# Side-chain changes in a nanobody against a Streptomyces cupin

The target is a cupin domain-containing protein from Streptomyces.

Target sequence: MTAVDLFSSMIRLGPDGDARAEERRMSPDLDGWTVVTLHVDSDADAHPESWECHTDGEEVMCVLTGAVRVHFRGETDPRDPDGELAARLGPGTACVVPRGRWHRITVEEPSDIMAFARIAGTRMERRTGW

Starting nanobody, numbered sequentially rather than by an antibody scheme: QVQLQESGGGLVQAGGSLRLSCTTSGFTGDPVLSSWFRQAPGEEREFVGAIQAWSGDTDYADSVKGRFTISRDNAKNTFYLQMNSLKTEDTAVYYCARLVITSSFLLELVWGQGTQVTVSS

Structure prediction before any mutation:
């Protein structure tokens, strides 16, 4: 067993309860749950032009350091680029993003975020600037 | 450095067809969303359509639905815009854009330089 750096690796969680560290990558062949950690200094690091969702499962988003806000794309006006504030997360807090729910984050303070998601079902849509 | 190259633009008669290609080079991550836009002189850039790189699901502007089709060839790192039943109103510079995810799990929006499509009556 070797300690891994979560900012240079990711952890894959298998259906039989196994877990293994792997090189960080994003691909449609990443079946199952993946633990992903990222550092964001500002909105620019959080794909501010886009909405994201995961169609294969819910997403658990944890804040380890810093502060972020989670926004959902509005259901009645999905063209509203601001969406609706869903949660404000600081250290030691988390939220669960519903399956298929279009969302984005904004960064109040430089943050370390740990997410648990089924990456293969990831979709992106335009929000602003394109 | 990721770069996009459009090709396939040109002059075509109304009612005709044209196929645009967008090829990615200098690739450092995987595309997740690939899109076509167009801009006529004096107009703002207009969304034409998009394809989800992983699911293949497509979405189109109402003005082109049924006439334009987006497809992809992941092995060639290329996606396409097939334009049928062209109208003079389709005359524009066509741009491709891709949202690409890097190994740092950061997303990068990349634009092509554009290719002219001219539809004559």
């Amino acid at each position: 067993m070797t300690a891994v750096d979560l900012f240079s690796s990711m952890i894959r969680l298998g259906p039989d309860g196994d877990a293994r560290a792997e090189e960080r990558r994003m691909s449609p062949d990443l079946d199952g749950w993946t633990v992903v950690t990222l550092h964001v200094d500002s909105d620019a690091d959080a794909h501010p032009e886009s909405w994201e969702c995961h169609t294969d499962g819910e997403e658990v988003m944890c804040v380890l350091t810093g502060a972020v806000r989670v926004h959902f794309r509005g259901e009645t006006d999905p063209r509203d680029p601001d969406g609706e504030l869903a949660a404000r997360l600081g250290p030691g807090t988390a939220c669960v993003v519903p399956r298929g729910r279009w969302h984005r984050i904004t960064v109040e303070e430089p943050s370390d975020i740990m997410a648990f998601a089924r990456i293969a079902g990831t979709r992106m849509e335009r929000r602003t600037g394109w | 450095q990721v770069q996009l190259q459009e090709s396939g633009g040109g002059l075509v008669q109304a009612g005709g067809s044209l196929r645009l290609s967008c090829t990615t080079s200098g690739f450092t991550g995987d595309p997740v969303l690939s899109s076509w836009f167009r801009q006529a002189p004096g107009e703002e850039r207009e969304f034409v359509g998009a394809i989800q790189a992983w699911s293949g699901d497509t979405d189109y502007a109402d003005s082109v639905k049924g006439r334009f089709t987006i497809s992809r060839d992941n092995a060639k790192n290329t996606f396409y815009l097939q334009m049928n039943s062209l109208k003079t109103e389709d005359t524009a510079v066509y741009y491709c854009a891709r949202l690409v995810i890097t190994s740092s799990f950061l997303l990068e929006l990349v634009w092509g330089q554009g290719t002219q499509v001219t539809v004559s009556s």

All structures and binding effects here are computed rather than measured, and they may be mistaken.

## Step 1: G29F

Engineered into the starting design, G29F is predicted to loosen binding. The change replaces a flexible CDR1 glycine with a bulky aromatic residue. Neither version can be placed reliably on the target, so contacts cannot explain the result. The starting design remains the parent, meaning the best design so far, on which each step builds.

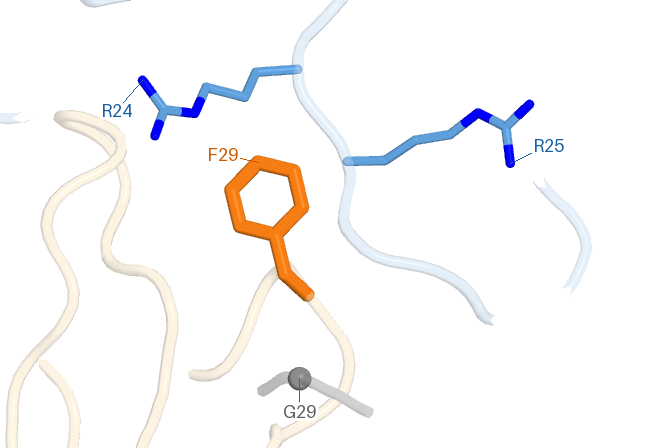
G29F, with the old residue in gray, the new side chain in orange and target residues R24 and R25 in blue. These views use one predicted model apiece and draw its polar contacts as dashes; a bond that most other predictions lack is treated as absent in the text.

## Step 2: S55D

Against the parent, the S55D variant wins by a wide margin on predicted affinity. With serine at this CDR2 position, the nanobody has no well-defined placement. With aspartate it settles onto the target, and D55 forms a salt bridge with target R123. A charge pair that serine cannot supply plausibly helps fix the loop's position. S55D is carried forward.

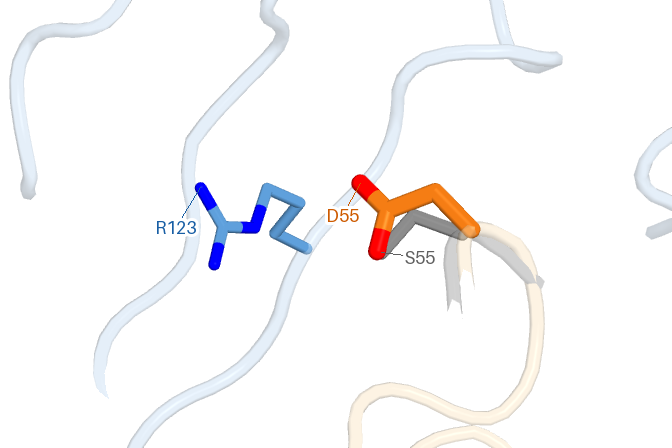
S55D beside target R123.

## Step 3: E108K

E108K makes the nanobody bind worse in the prediction. Neither glutamate nor lysine at this CDR3 position keeps a steady contact with the target. Elsewhere, binder L106 gains packing against target L38, while binder L99 loses it against target E49. The charge reversal may shift the loop, though this exchange does not clearly explain the decline. The parent is unchanged.

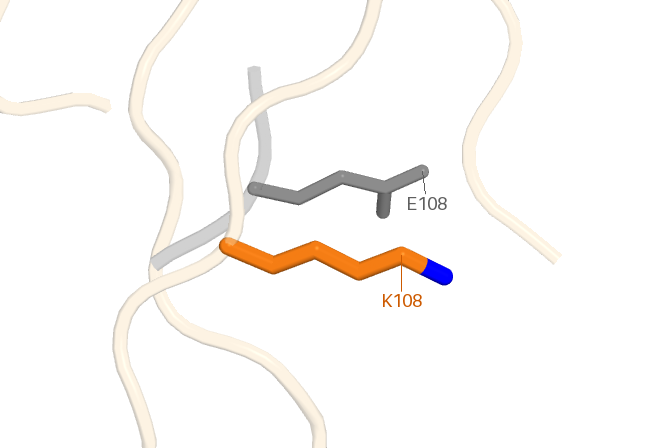
E108K, with no target residue near enough to be drawn.

## Step 4: W54F

Computed affinity after W54F stands about level with that of the parent. In CDR2, W54 lies against two target stretches: M26, S27 and P28, and I119, A120 and T122. Phenylalanine keeps all of these except M26, and binder L33 also loses touch with target E125. The smaller ring appears to cover enough of the patch in this background, but it offers no gain, so W54 stays.

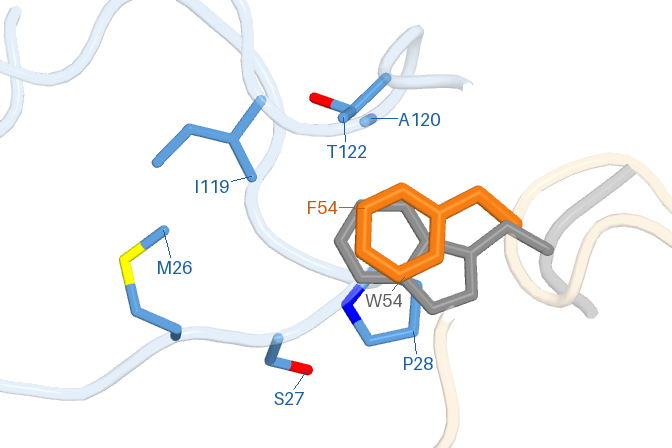
W54F among target M26, S27, P28, I119, A120 and T122.

## Step 5: G29F and E108K

Relative to the parent, G29F and E108K together make a better predicted binder. Neither position had a stable target contact before. Now F29 in CDR1 grazes target R24, and K108 in CDR3 forms a salt bridge with target D45. Meanwhile binder L33, L99 and F105 lose their packing with target E125, E49 and V36, respectively.

Each change fared worse alone, although G29F was tried before the binder had D55. Since E108K alone set back this same parent, its value seems to depend on F29, perhaps through the way the loops sit. Both changes are carried forward.

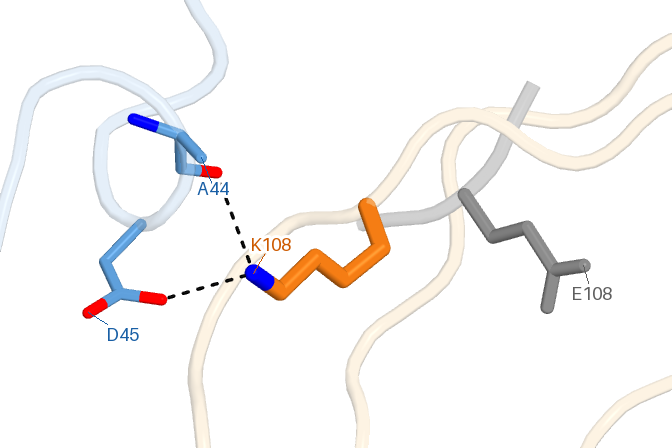
E108K with target A44 and D45.

## Step 6: F105L

Introduced into the parent, F105L tightens modelled binding. Phenylalanine at this CDR3 position rests only against target R24, whereas leucine reaches R24, R25 and M26. The smaller, branched side chain probably follows this target loop more closely than a flat ring can. F105L joins the parent.

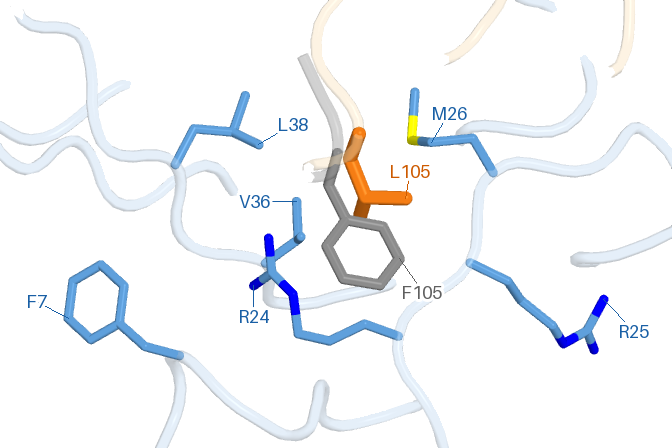
F105L with target R24, R25, M26, V36 and L38.

## Step 7: W54S

The W54S variant loses heavily to the parent on predicted affinity. Tryptophan spans the target loops around P28 and I119, but with serine the nanobody no longer docks in a dependable way. Read alongside step 4, this suggests that the patch needs a broad, largely nonpolar surface, which a ring provides and a short hydroxyl side chain does not. W54 is retained.

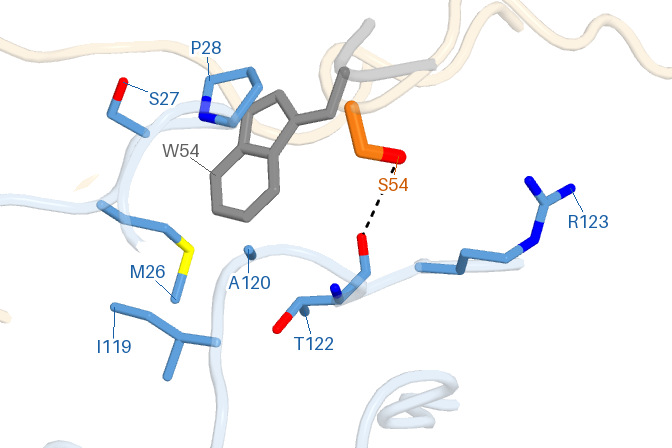
W54S with target M26 to P28, I119, A120, T122 and R123.

## Step 8: S104I and L105W

Together, S104I and L105W are predicted to make the nanobody bind far worse. In the parent's CDR3, S104 brushes target R24 and L38, and L105 lies along target R24 to M26. With both enlarged, the binding orientation becomes uncertain. Crowding is a reasonable inference, consistent with leucine outperforming phenylalanine at 105, but the two effects cannot be separated. Neither change is kept.

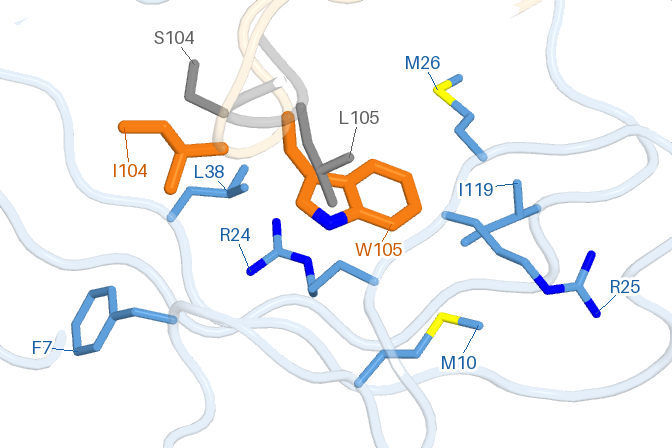
S104I and L105W with target F7, M10, R24 to M26, L38 and I119.

## Step 9: D55R

Expected affinity after D55R falls far below that of the parent. The change removes the CDR2 carboxylate that pairs with target R123, and no reliable complex emerges. Arginine would put one positive charge next to another. Since neutral serine also does poorly here, the negative charge itself probably matters. D55 stays.

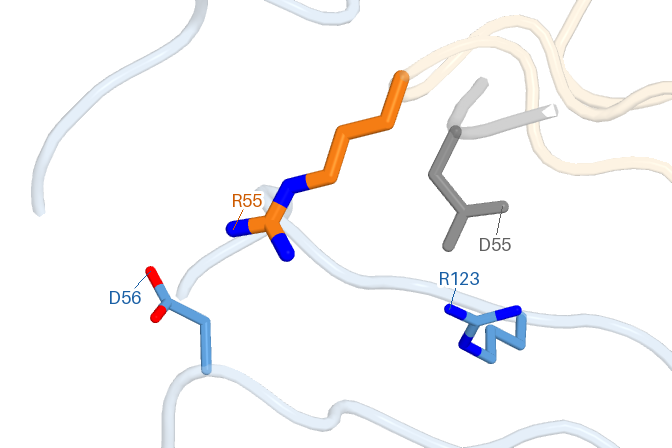
D55R with target D56 and R123.

## Step 10: L33N and L105M

Compared with the parent, L33N plus L105M gives a much poorer predicted binder. L33 in CDR1 sits against target M124, E125 and W130, and L105 in CDR3 against target R24 to M26. The double variant has no settled position on the target. Asparagine makes a hydrophobic position polar, while methionine is chemically the milder change, but this step alone cannot assign the loss. Both leucines remain.

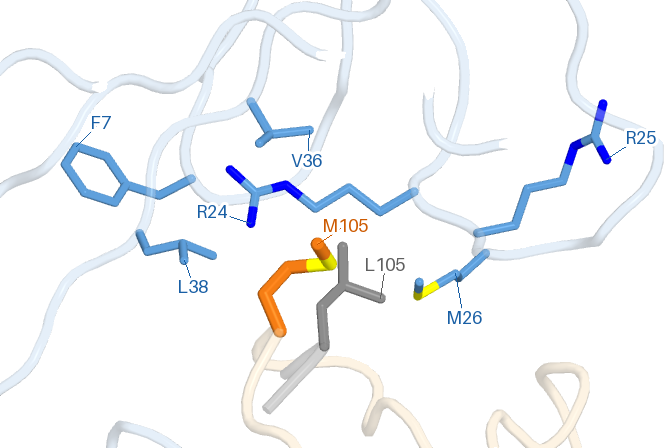
L105M with target R24, R25, M26, V36 and L38.

## Step 11: L109T

Built into the parent, L109T sharply loosens predicted binding. L109 in CDR3 packs against target E49 and W130. Threonine still touches E49 and adds hydrogen bonds to it and to target R126, while binder S104 gains a backbone hydrogen bond to target R24.

However, target W130 loses contact with position 109 and also with binder L33, F37 and A97. Leucine seems to hold together a hydrophobic cluster around this tryptophan. New hydrogen bonds may be poor compensation, because polar groups must give up bonds to water to form them. L109 is kept.

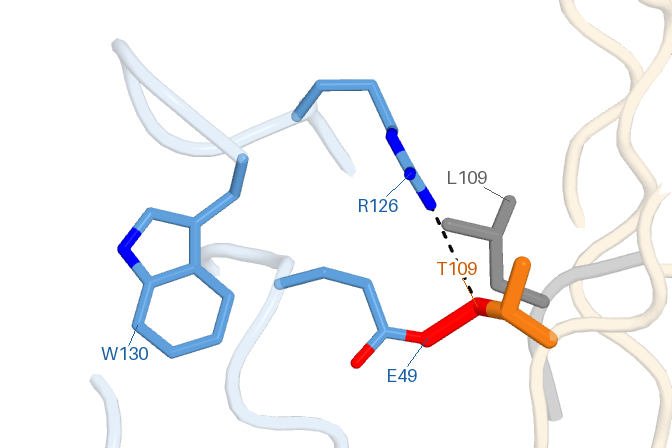
L109T with target E49, R126 and W130.

## Step 12: W54F

Against the current parent, the W54F variant loses on computed affinity. As in step 4, phenylalanine gives up target M26 and keeps the rest of the patch. That step was a tie, but the parent has since acquired F29, L105 and K108. Reaching M26 may matter more now that binder L105 also touches it, though the contacts do not settle this. W54 stays.

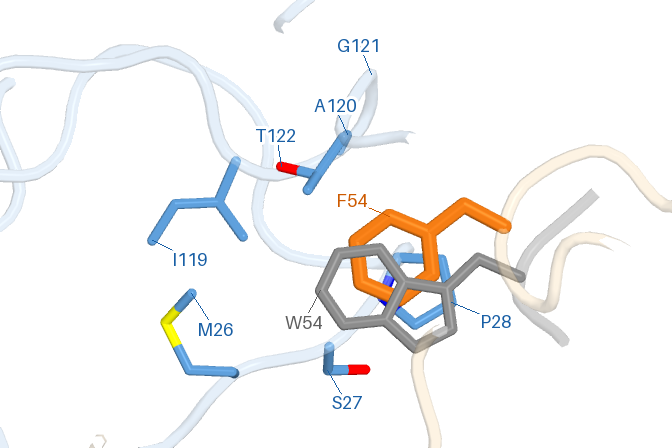
W54F between target M26 to P28 and I119 to T122.

## Step 13: L33N

On its own, L33N is predicted to make the nanobody bind far worse. Leucine's packing against target M124, E125 and W130 gives way to a complex with no trustworthy arrangement. A polar amide probably suits the methionine and tryptophan surfaces poorly. This change is enough to produce a large loss like that in step 10, leaving the effect of L105M unknown. L33 is retained.

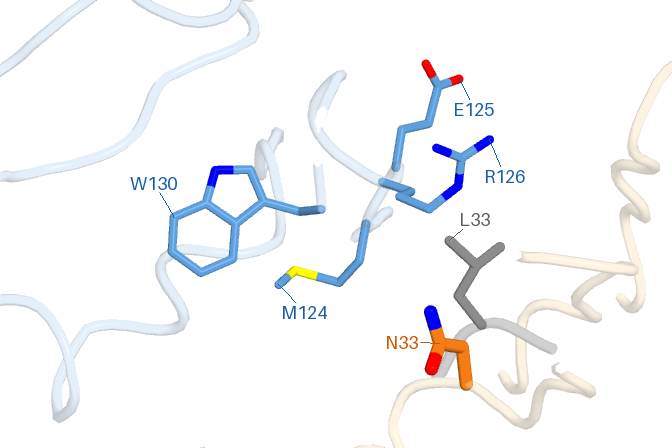
L33N with target M124, E125, R126 and W130.

## Step 14: V32L

Predicted affinity after V32L stands above that of the parent. Valine in CDR1 touches target M124, and leucine keeps that contact while reaching target T122. Its extra carbon likely fills space along this strand without changing the nonpolar character of the position. V32L is carried forward.

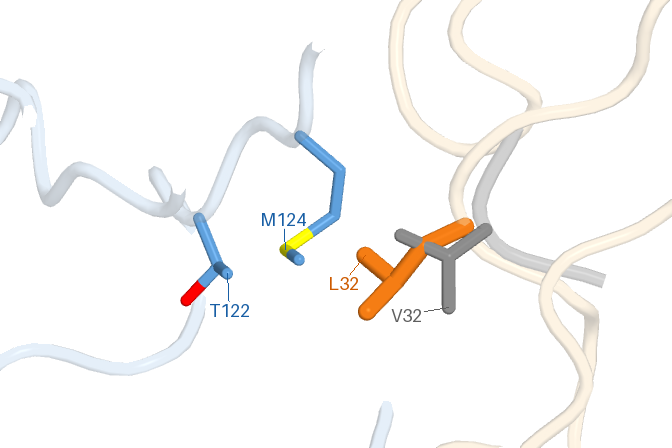
V32L with target T122 and M124.

## Step 15: F29W

Relative to the parent, F29W gives a roughly equivalent binder in the prediction. In this parent, F29 in CDR1 rests against target R25 and M26, and tryptophan meets the same residues. The larger ring finds no new partner, which may be why it adds nothing. F29 stays.

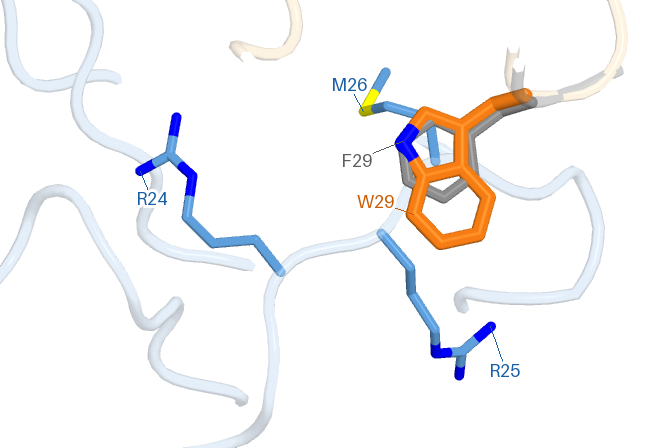
F29W with target R24, R25 and M26.

## The final design

The best design overall comes from step 14. It carries G29F, V32L, S55D, F105L and E108K, and is predicted to bind far better than the start, with a confidently modelled interface.

Final sequence: QVQLQESGGGLVQAGGSLRLSCTTSGFTFDPLLSSWFRQAPGEEREFVGAIQAWDGDTDYADSVKGRFTISRDNAKNTFYLQMNSLKTEDTAVYYCARLVITSSLLLKLVWGQGTQVTVSS

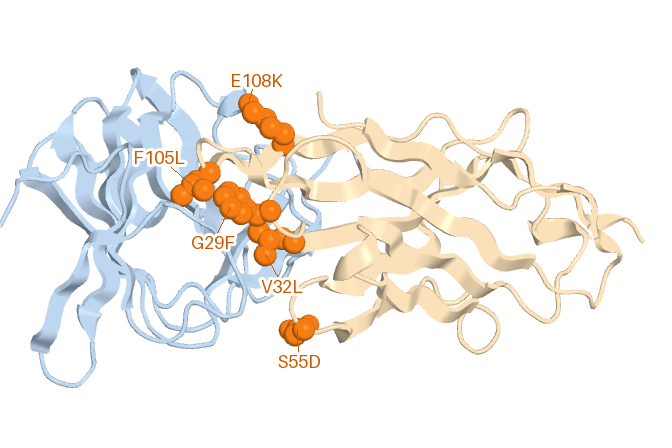
The final complex, with the target in pale blue, the binder in pale orange and side chains that differ from the start as orange spheres.

## What this target wants from a binder

The predictions favor aspartate at binder position 55, facing target R123, which also pairs with binder D57. Next to it they favor a large aromatic residue at 54, with tryptophan matching or beating phenylalanine depending on the background.

Around target M124 and W130 they favor hydrophobic side chains. Binder L32, L33 and L109 are the tested members of this group, and binder F37, A97, L99 and W111 also surround W130. Along target R24 to M26, leucine is preferred at binder position 105, while phenylalanine and tryptophan serve about equally at 29. Lysine at binder position 108 pairs with target D45, but is favored only in the company of F29.

The changes to avoid, by these predictions, are serine or arginine at 55, small polar residues at 33, 54 or 109, and added bulk at 104 and 105 together.